# Minibinder designs against an ascorbate-specific PTS EIIA component

The target was the ascorbate-specific PTS system EIIA component from Bacillota.

Target sequence: MIKKEHIKTIESVGSWEEAIWIASEPLLQDQSITEQYVQKMISNVREMGPYIVISNDIAIPHARPEDGVLKTAVALLKLKDRVVFSPEKSVNTILVLAGSSNGSHINILRDISMILSNKENYQKLIDADDVNVLYTILNGKEV

Starting binder: NGERERLIELLKKYSEEFVQNFVKRGKETGASAETTIRQALNLTNILMFLYKADESIRKEVTKWVEERVRELLQ

Co-folded model of the target and the binder:
């Protein structure tokens, strides 16, 4: 699902916009996405609210393939200090979703569904701050 | 139209996978139907955004997810 190079752990960010930019940096660096894609993910949150916050701990920033996905990719940013999207919504895990087609998005969402629906894997994902542990959880069906 | 119905069926098809996964977790953890519905819809909502589902389609698929979860939890 995800390359190890697309996983980062850092202490904190100043804003949720910065979190999305920082999470996206590996995908920009390897030309998986364009800057337009990052800008579109941010504008979507501003227009529709923080709908990308899908649990007490996880946000899944995304836009559409035509908004600037060049290669299908996923990125993860782990924050030791939570970032606030709204007074009621803060997260420590930012999982950027970039599918080059709707079919690629579906495949990634299927994998995410399997990970998030396993209680032990969900808890390990939320608690981990080691790139190797995060990589194993995101690419393994069992840990 | 035919395009509308095709999109609804596609959204249901992939949302069924989310529903099955979160129902399984909900049974293991004792989660409420409401919690399970919300978890599945969080992913279904991403699909509906990607496919540019209008409000009418969104309401129909949301209702289906709710009903499907409750059916499986019976």
């Amino acid at each position: 699902m995800i390359k190890k190079e697309h996983i980062k752990t850092i202490e904190s960010v100043g804003s949720w916009e910065e979190a999305i930019w920082i999470a996206s940096e590996p995908l920009l660096q390897d030309q998986s996405i364009t800057e337009q894609y990052v800008q579109k993910m941010i504008s979507n949150v501003r227009e529709m609210g923080p709908y990308i916050v899908i649990s007490n701990d996880i946000a899944i920033p995304h836009a559409r393939p035509e908004d600037g996905v060049l290669k299908t990719a996923v990125a993860l940013l782990k924050l030791k200090d939570r970032v606030v999207f709204s007074p009621e919504k803060s997260v420590n895990t930012i999982l950027v979703l970039a599918g080059s087609s709707n079919g690629s998005h579906i495949n990634i969402l299927r994998d995410i569904s399997m990970i998030l629906s396993n209680k032990e894997n969900y808890q390990k994902l939320i608690d981990a701050d080691d790139v190797n542990v995060l990589y194993t959880i995101l690419n393994g069906k069992e840990v | 139209n035919g395009e509308r119905e095709r999109l609804i069926e596609l959204l249901k098809k992939y949302s069924e996978e989310f529903v099955q996964n979160f129902v399984k977790r909900g049974k293991e953890t004792g989660a409420s139907a409401e919690t399970t519905i919300r978890q599945a819809l969080n992913l279904t909502n991403i699909l509906m955004f990607l496919y540019k589902a209008d409000e009418s389609i969104r309401k129909e698929v949301t209702k289906w997810v709710e009903e499907r979860v409750r059916e499986l939890l019976q």

Binding was never measured, and all structures and outcomes here were computed.

## The binder's two contact helices

The first design changed binder Asn21 to Ser and Arg25 to Glu in helix 1, and Leu50 to Asn in helix 2. On the target, Asn21 had hydrogen-bonded to Ser113, Arg25 had bonded to the Leu116 backbone and touched Ser117 and Tyr122, and Leu50 had rested against Arg64 and His105. Predicted binding suffered. Glu25 and Asn50 found hydrogen bonds to the target's Lys119 backbone and His105, respectively, but Ser21 only grazed the surface. The new bonds perhaps did not repay the lost ones and the lost leucine packing.

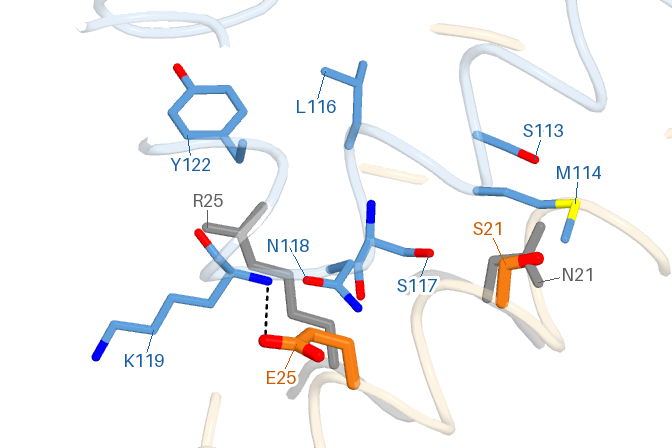
Binder Arg25 to Glu and Asn21 to Ser near target Ser113, Leu116, Ser117 and Lys119, with old side chains gray, new ones orange and target residues blue. Each close-up shows one of several predicted models, with close polar atoms joined by dashes; some don't hold up in repeat predictions, and the text doesn't count them.

Next, binder Leu47, which lay against target Ile106 and Leu109, was changed to Lys. The consequence was much weaker predicted binding, with no reliable placement of the binder. A charge was probably costly to bury against these two hydrocarbon side chains.

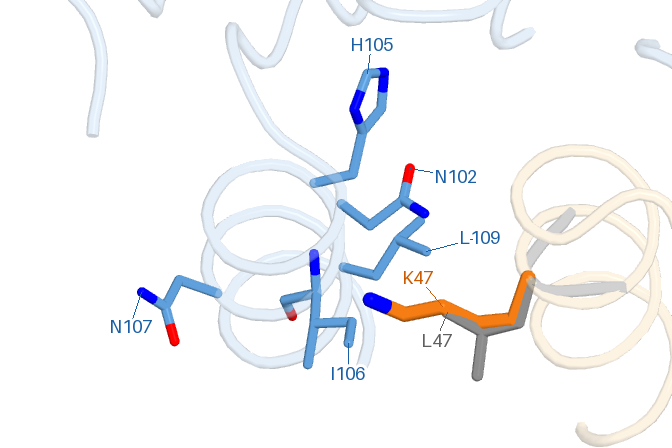
Binder Leu47 to Lys, laid onto the earlier pose, near target Ile106 and Leu109.

The third design combined Tyr14 to Phe, Ile46 to Ala and Phe49 to Glu. Tyr14 had touched target Ile106 and Arg110, and Ile46 had touched His62 and Leu109. Phe49 had spread across a patch formed by target Asn44, Met48, His62, Ala63 and Arg64, with a backbone hydrogen bond to Arg64. Once these edits were introduced, the modelled interaction weakened sharply. Phe14 kept both partners and Ala46 kept Leu109, while Glu49 merely brushed Arg64. Leaving the patch uncovered seemed the likeliest cost.

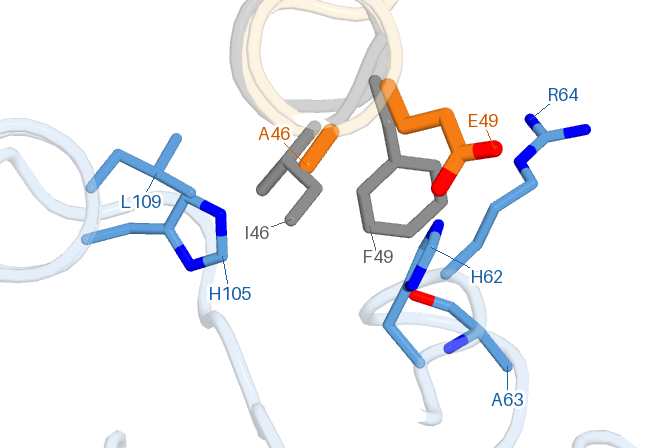
Binder Phe49 to Glu and Ile46 to Ala near target His62, Arg64 and Leu109, with the old binder laid onto the new pose.

Another design changed Tyr14 to Lys, Phe49 to His and Lys52 to Gln. Lys52, in the loop after helix 2, had leaned on target Arg64 and formed a salt bridge with Glu66. With these edits, the binder was predicted to bind far less tightly. Lys14 lost target Arg110, His49 traded its packing for a hydrogen bond to Asn44, and Gln52 reduced the salt bridge to a hydrogen bond. Any of these losses could have contributed.

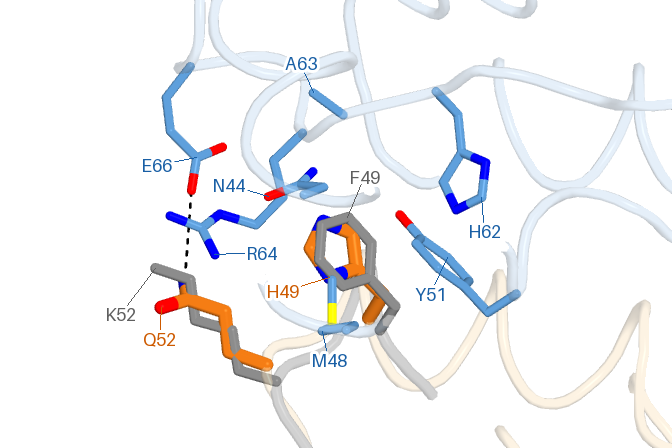
Binder Phe49 to His and Lys52 to Gln near target Asn44, Arg64 and Glu66.

Binder Phe49, covering the Met48 patch, was then changed to Leu alone. Predicted binding was about level with the starting design, which remained the best so far. Leu49 touched target Met48, Tyr51 and His62, suggesting that a nonpolar side chain could serve here without a ring.

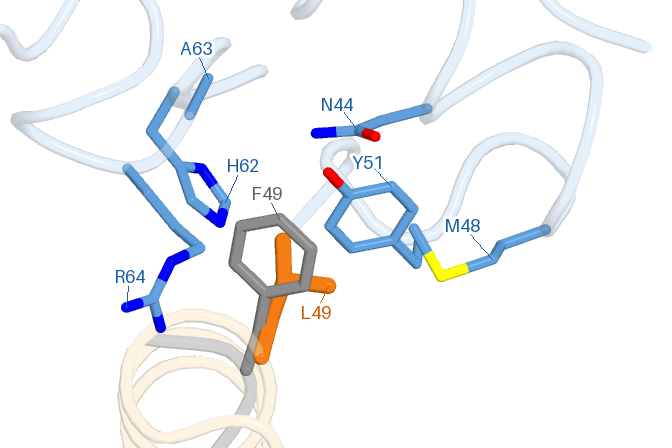
Binder Phe49 to Leu near target Met48, Tyr51 and His62.

## Binder position 25 and helix 3

The next edit was Arg25 to Leu, replacing the residue that bonded to the target's Leu116 backbone and touched Ser117 and Tyr122. Predicted binding improved, and this became the best design so far. Leu25 settled against target Ser117 and Lys119. It plausibly suited the hydrocarbon stem of that lysine and removed a positive charge from its neighborhood.

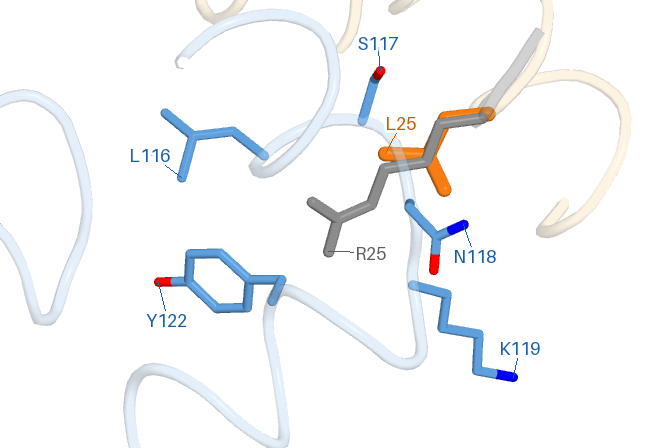
Binder Arg25 to Leu near target Leu116, Ser117, Lys119 and Tyr122.

With Leu25 carried forward, binder Glu67 in helix 3, which had no steady target contact, was changed to Asp. The result was essentially preserved binding in the prediction. Asp67 also stayed clear of the target, and the edit was not kept.

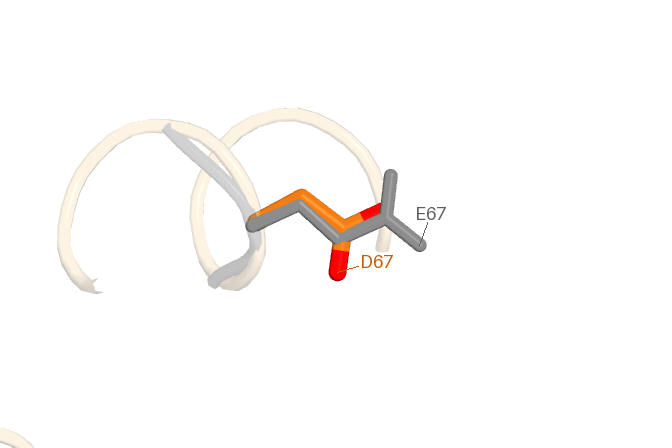
Binder Glu67 to Asp, with no target residue close enough to draw.

## Aromatic side chains and their neighbors

One design joined Asn42 to Gly, Phe49 to Tyr and Tyr51 to Glu. Binder Asn42 had touched target Ile54 and bonded to its backbone, Phe49 had covered the Met48 patch, and binder Tyr51 had rested on target Asn102 and Ile106. With all three introduced, the modelled interaction persisted largely unaltered, and none was kept. Tyr49 retained the phenylalanine's contacts and added a hydrogen bond to target Asn44, while Gly42 and Glu51 hardly reached their partners. Either gains and losses cancelled, or each mattered little.

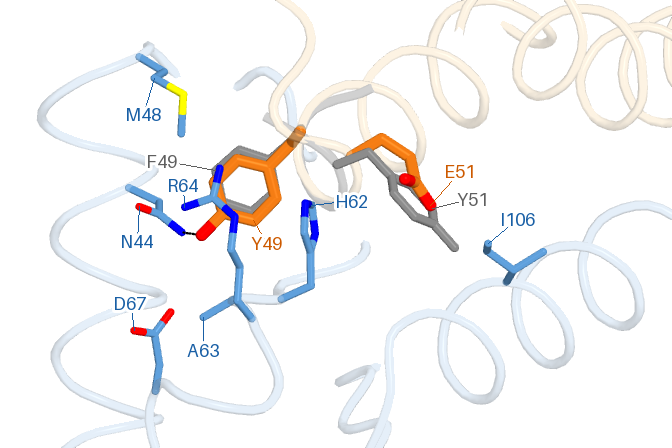
Binder Phe49 to Tyr and Tyr51 to Glu near target Asn44, Met48, Arg64 and Ile106.

Binder Phe18, which sat against target Leu109 and Ser113, was changed to Leu. With this edit, the binder was expected to bind less tightly. Leu18 only skimmed both residues, and binder Tyr14 lost target Arg110. The smaller side chain probably could not fill the ring's space.

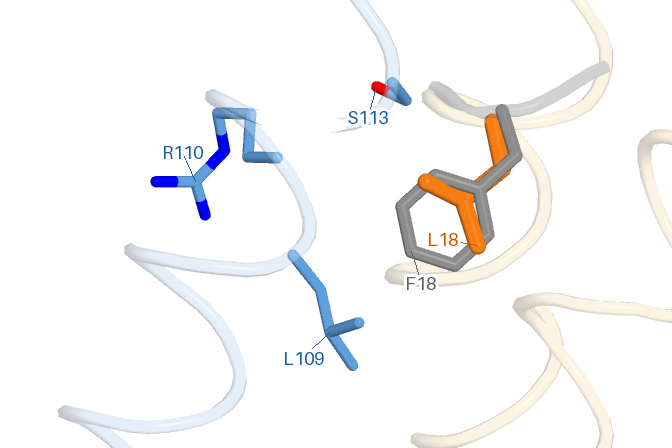
Binder Phe18 to Leu near target Leu109, Arg110 and Ser113.

Leu25 to Pro, Leu43 to Tyr and Phe49 to Ile came together. The old residues had touched, respectively, target Ser117 and Lys119, Ser113, and the Met48 patch. The prediction fell far below the best design so far. Pro25 lost Lys119, Tyr43 still met Ser113, and Ile49 reached only target Met48 and Tyr51. Proline may also have distorted helix 1, since it lacks the backbone hydrogen that helices use for bonding.

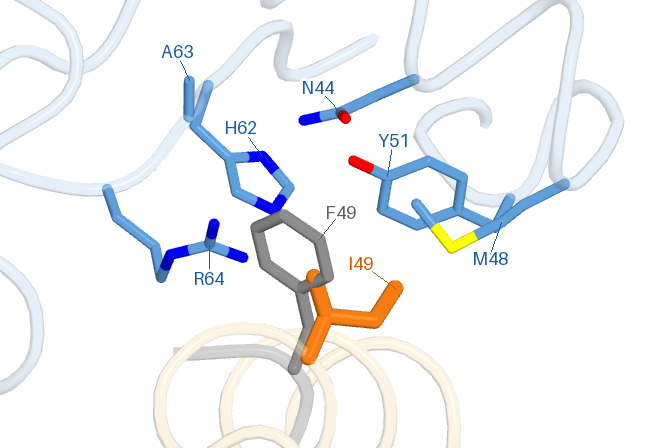
Binder Phe49 to Ile near target Met48, Tyr51, His62 and Arg64.

The following design changed Lys24 to Arg, Ile46 to Ala and Phe49 to Tyr. Lys24 had no steady target contact, Ile46 had touched target His62 and Leu109, and Phe49 had covered the Met48 patch. Predicted binding improved, and all three edits joined Leu25 in the best design so far. Arg24 made no steady contact, Ala46 kept both partners, and Tyr49 again bonded to target Asn44. Binder Leu50 gained target Pro65 and Asn102. The hydroxyl may have helped, or alanine may have let helix 2 settle differently, but neither was tested alone.

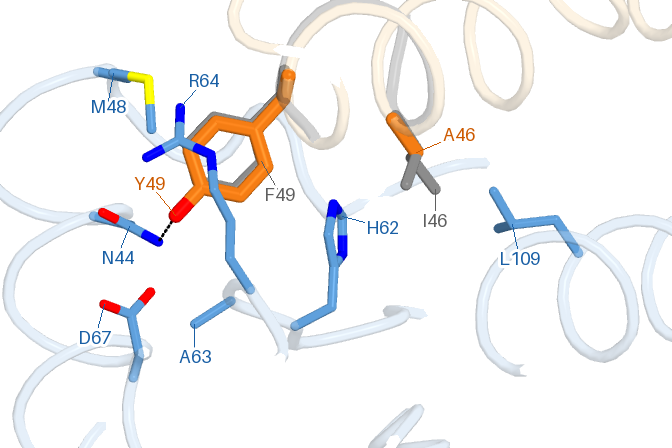
Binder Phe49 to Tyr and Ile46 to Ala near target Asn44, Met48, His62 and Leu109.

Binder Phe18, now touching target Leu109, Arg110 and Ser113, was changed to Tyr. The consequence was little change in predicted binding, and Phe18 stayed. Tyr18 held Leu109 and Ser113, although both it and binder Tyr14 lost Arg110. Compared with the leucine result, this suggested that the ring was what mattered.

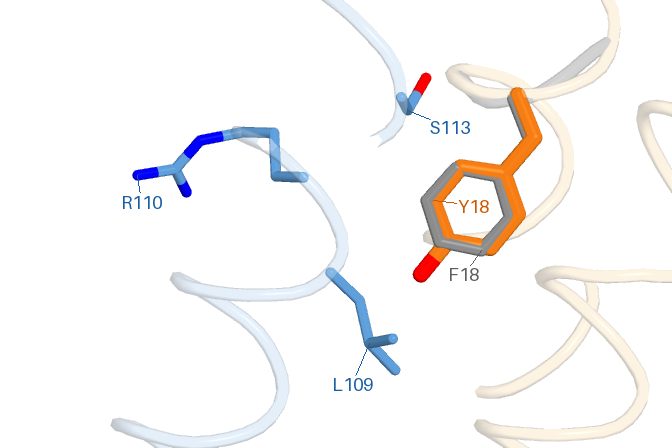
Binder Phe18 to Tyr near target Leu109, Arg110 and Ser113.

## Binder position 43, facing target Ser113

A further design combined Phe22 to Met, Leu43 to Tyr and Tyr49 to Trp. Phe22 had lain against target Leu116 and Ser117, Leu43 against Ser113, and Tyr49 across the Met48 patch. Once these edits were in place, the modelled interaction weakened greatly. Met22 shifted to Ser113, Tyr43 also reached Ile54 and Ile112, and Trp49 covered the patch without the Asn44 bond. Crowding at position 43 or the loss of the Phe22 ring might have been responsible.

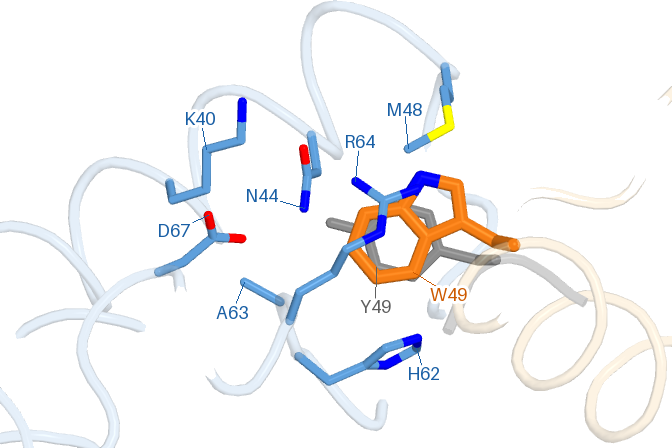
Binder Tyr49 to Trp near target Asn44, Met48, His62 and Arg64.

Next came Leu25 to Val, Leu43 to Pro and Tyr49 to Val, replacing residues that had met target Ser117 and Lys119, Ser113, and the Met48 patch. With these, the binder was predicted to bind much less tightly and could not be placed with confidence. All three side chains were smaller, and proline may have disrupted helix 2.

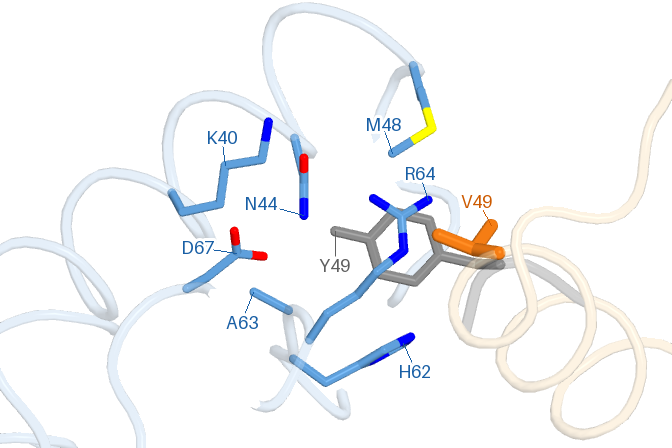
Binder Tyr49 to Val, laid onto the earlier pose, near target Asn44, Met48 and Arg64.

Leu43 to Pro was also combined with Phe22 to Leu and Tyr51 to Phe. Leu43 had faced target Ser113, Phe22 had covered Leu116 and Ser117, and binder Tyr51 had touched Asn102 and Ile106. Relative to the best design so far, computed binding was severely weakened. Leu22 and Pro43 scarcely met the target, while Phe51 kept Ile106. Lost packing and a strained helix seemed likelier causes than the missing hydroxyl.

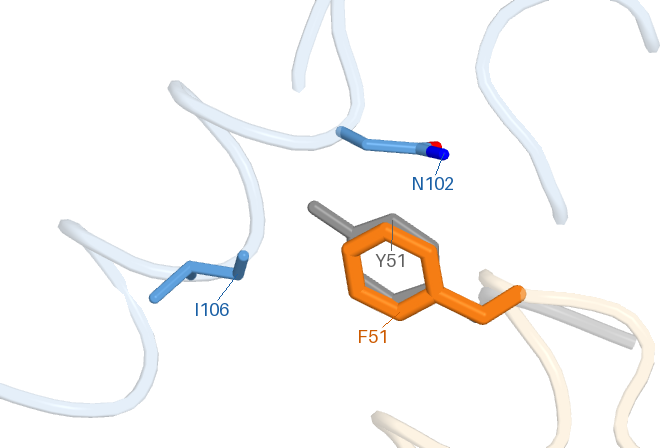
Binder Tyr51 to Phe near target Asn102 and Ile106.

Another design changed Glu17 to Leu, Leu43 to Ile and Tyr49 to Leu. Glu17 had formed a salt bridge with target Arg110, Leu43 had met Ser113, and Tyr49 had covered the Met48 patch. Predicted binding suffered heavily. Leu17 touched Arg110 without pairing its charge, Ile43 moved to Leu109, and Leu49 reached only target Met48 and Tyr51. Leucine at 49 had been tolerated in the starting design, which cast some suspicion on the other two edits.

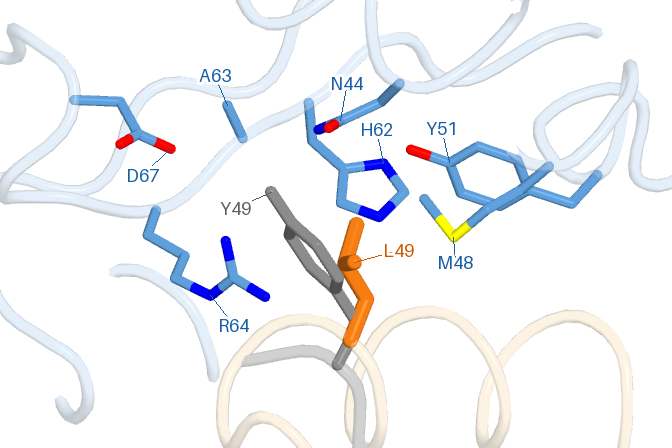
Binder Tyr49 to Leu near target Asn44, Met48 and Tyr51.

Binder Leu43, against target Ser113, was then changed to Gln alone. The consequence was a large drop in predicted binding. Gln43 made only glancing contact with Ser113 and with target Ile54, Leu109, Ile112 and Leu116. These mostly nonpolar surroundings probably offered an amide little in exchange for shedding water.

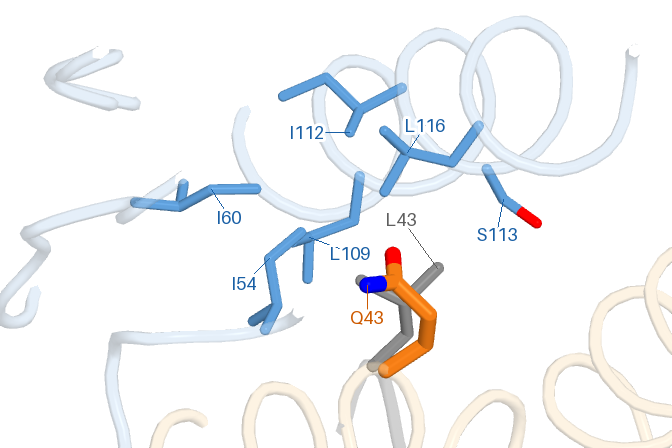
Binder Leu43 to Gln near target Ile54, Leu109, Ile112, Ser113 and Leu116.

## The end of helix 2

Binder Tyr51, resting on target Asn102 and Ile106, was changed to Lys. Once it was introduced, the modelled interaction stayed about the same, and Tyr51 was retained. Lys51 just brushed Asn102, while binder Leu50 picked up Ile106. Position 51 probably lay near enough to solvent to accept a charge.

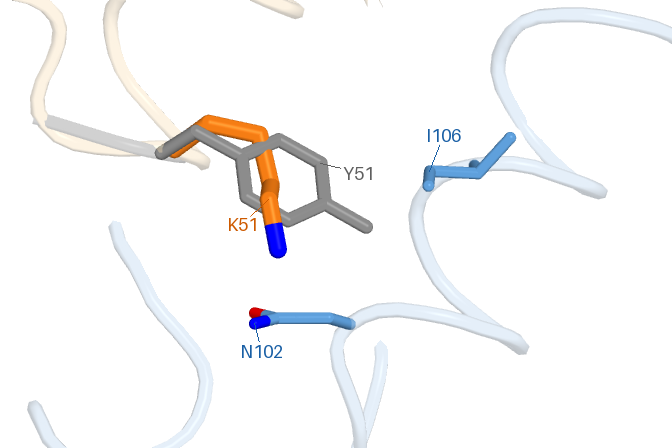
Binder Tyr51 to Lys near target Asn102 and Ile106.

Leu47 to Ala, Tyr49 to Pro and Leu50 to Ala were made together. Leu47 had touched target Ile106, Tyr49 the Met48 patch, and Leu50 Pro65, Asn102 and His105. With these edits, the binder was expected to bind less tightly. Ala47 and Pro49 barely reached the target, while Ala50 kept His105. New backbone hydrogen bonds from Ala46 to target His105 and from Ala50 to Asn102 apparently could not replace the lost packing.

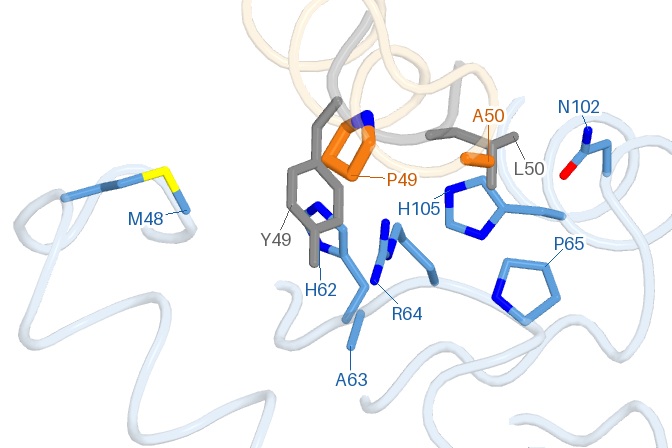
Binder Tyr49 to Pro and Leu50 to Ala near target Met48, Arg64, Asn102 and His105.

## What the target wants from a binder

The best design overall carried Lys24 to Arg, Arg25 to Leu, Ile46 to Ala and Phe49 to Tyr. Its predicted binding was far better than that of the start, and its interface was modelled with confidence.

Final binder: NGERERLIELLKKYSEEFVQNFVRLGKETGASAETTIRQALNLTNALMYLYKADESIRKEVTKWVEERVRELLQ

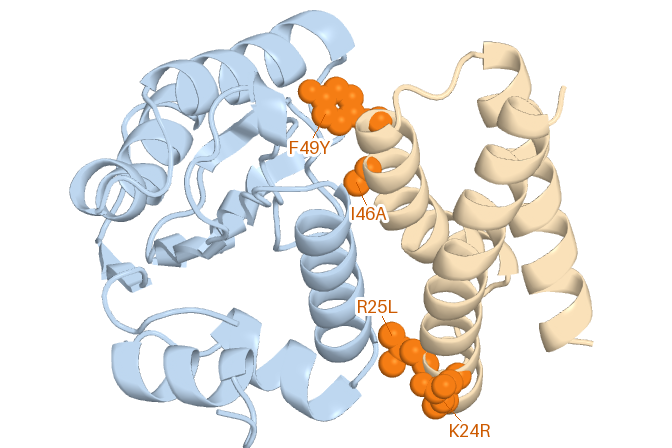
The final complex, with the target pale blue, the binder pale orange and the side chains that differ from the start as orange spheres.

The predictions favored nonpolar packing against the target helix bearing Ile106, Leu109, Ser113 and Leu116. Single edits supported leucines at binder positions 43 and 47, an aromatic ring at 18, and leucine over arginine at 25, beside target Lys119. Over the target's Met48 patch, position 49 favored phenylalanine, leucine or tyrosine, with tyrosine also bonding to Asn44. Alanine sufficed at 46 in the final combination.

The best design also kept Tyr14, Asn21, Phe22 and Leu50, plus salt bridges from Glu17 to target Arg110 and from Lys52 to target Glu66. These residues were only ever replaced alongside others, so their individual worth remained uncertain. Position 51 tolerated a charge, and a conservative edit at 67 made little difference.

The predictions argued against lysine at 47, glutamine at 43 and shrinking the ring at 18. More tentatively, they disfavored any other replacement of Leu43, glutamate or histidine at 49, and proline within either contact helix.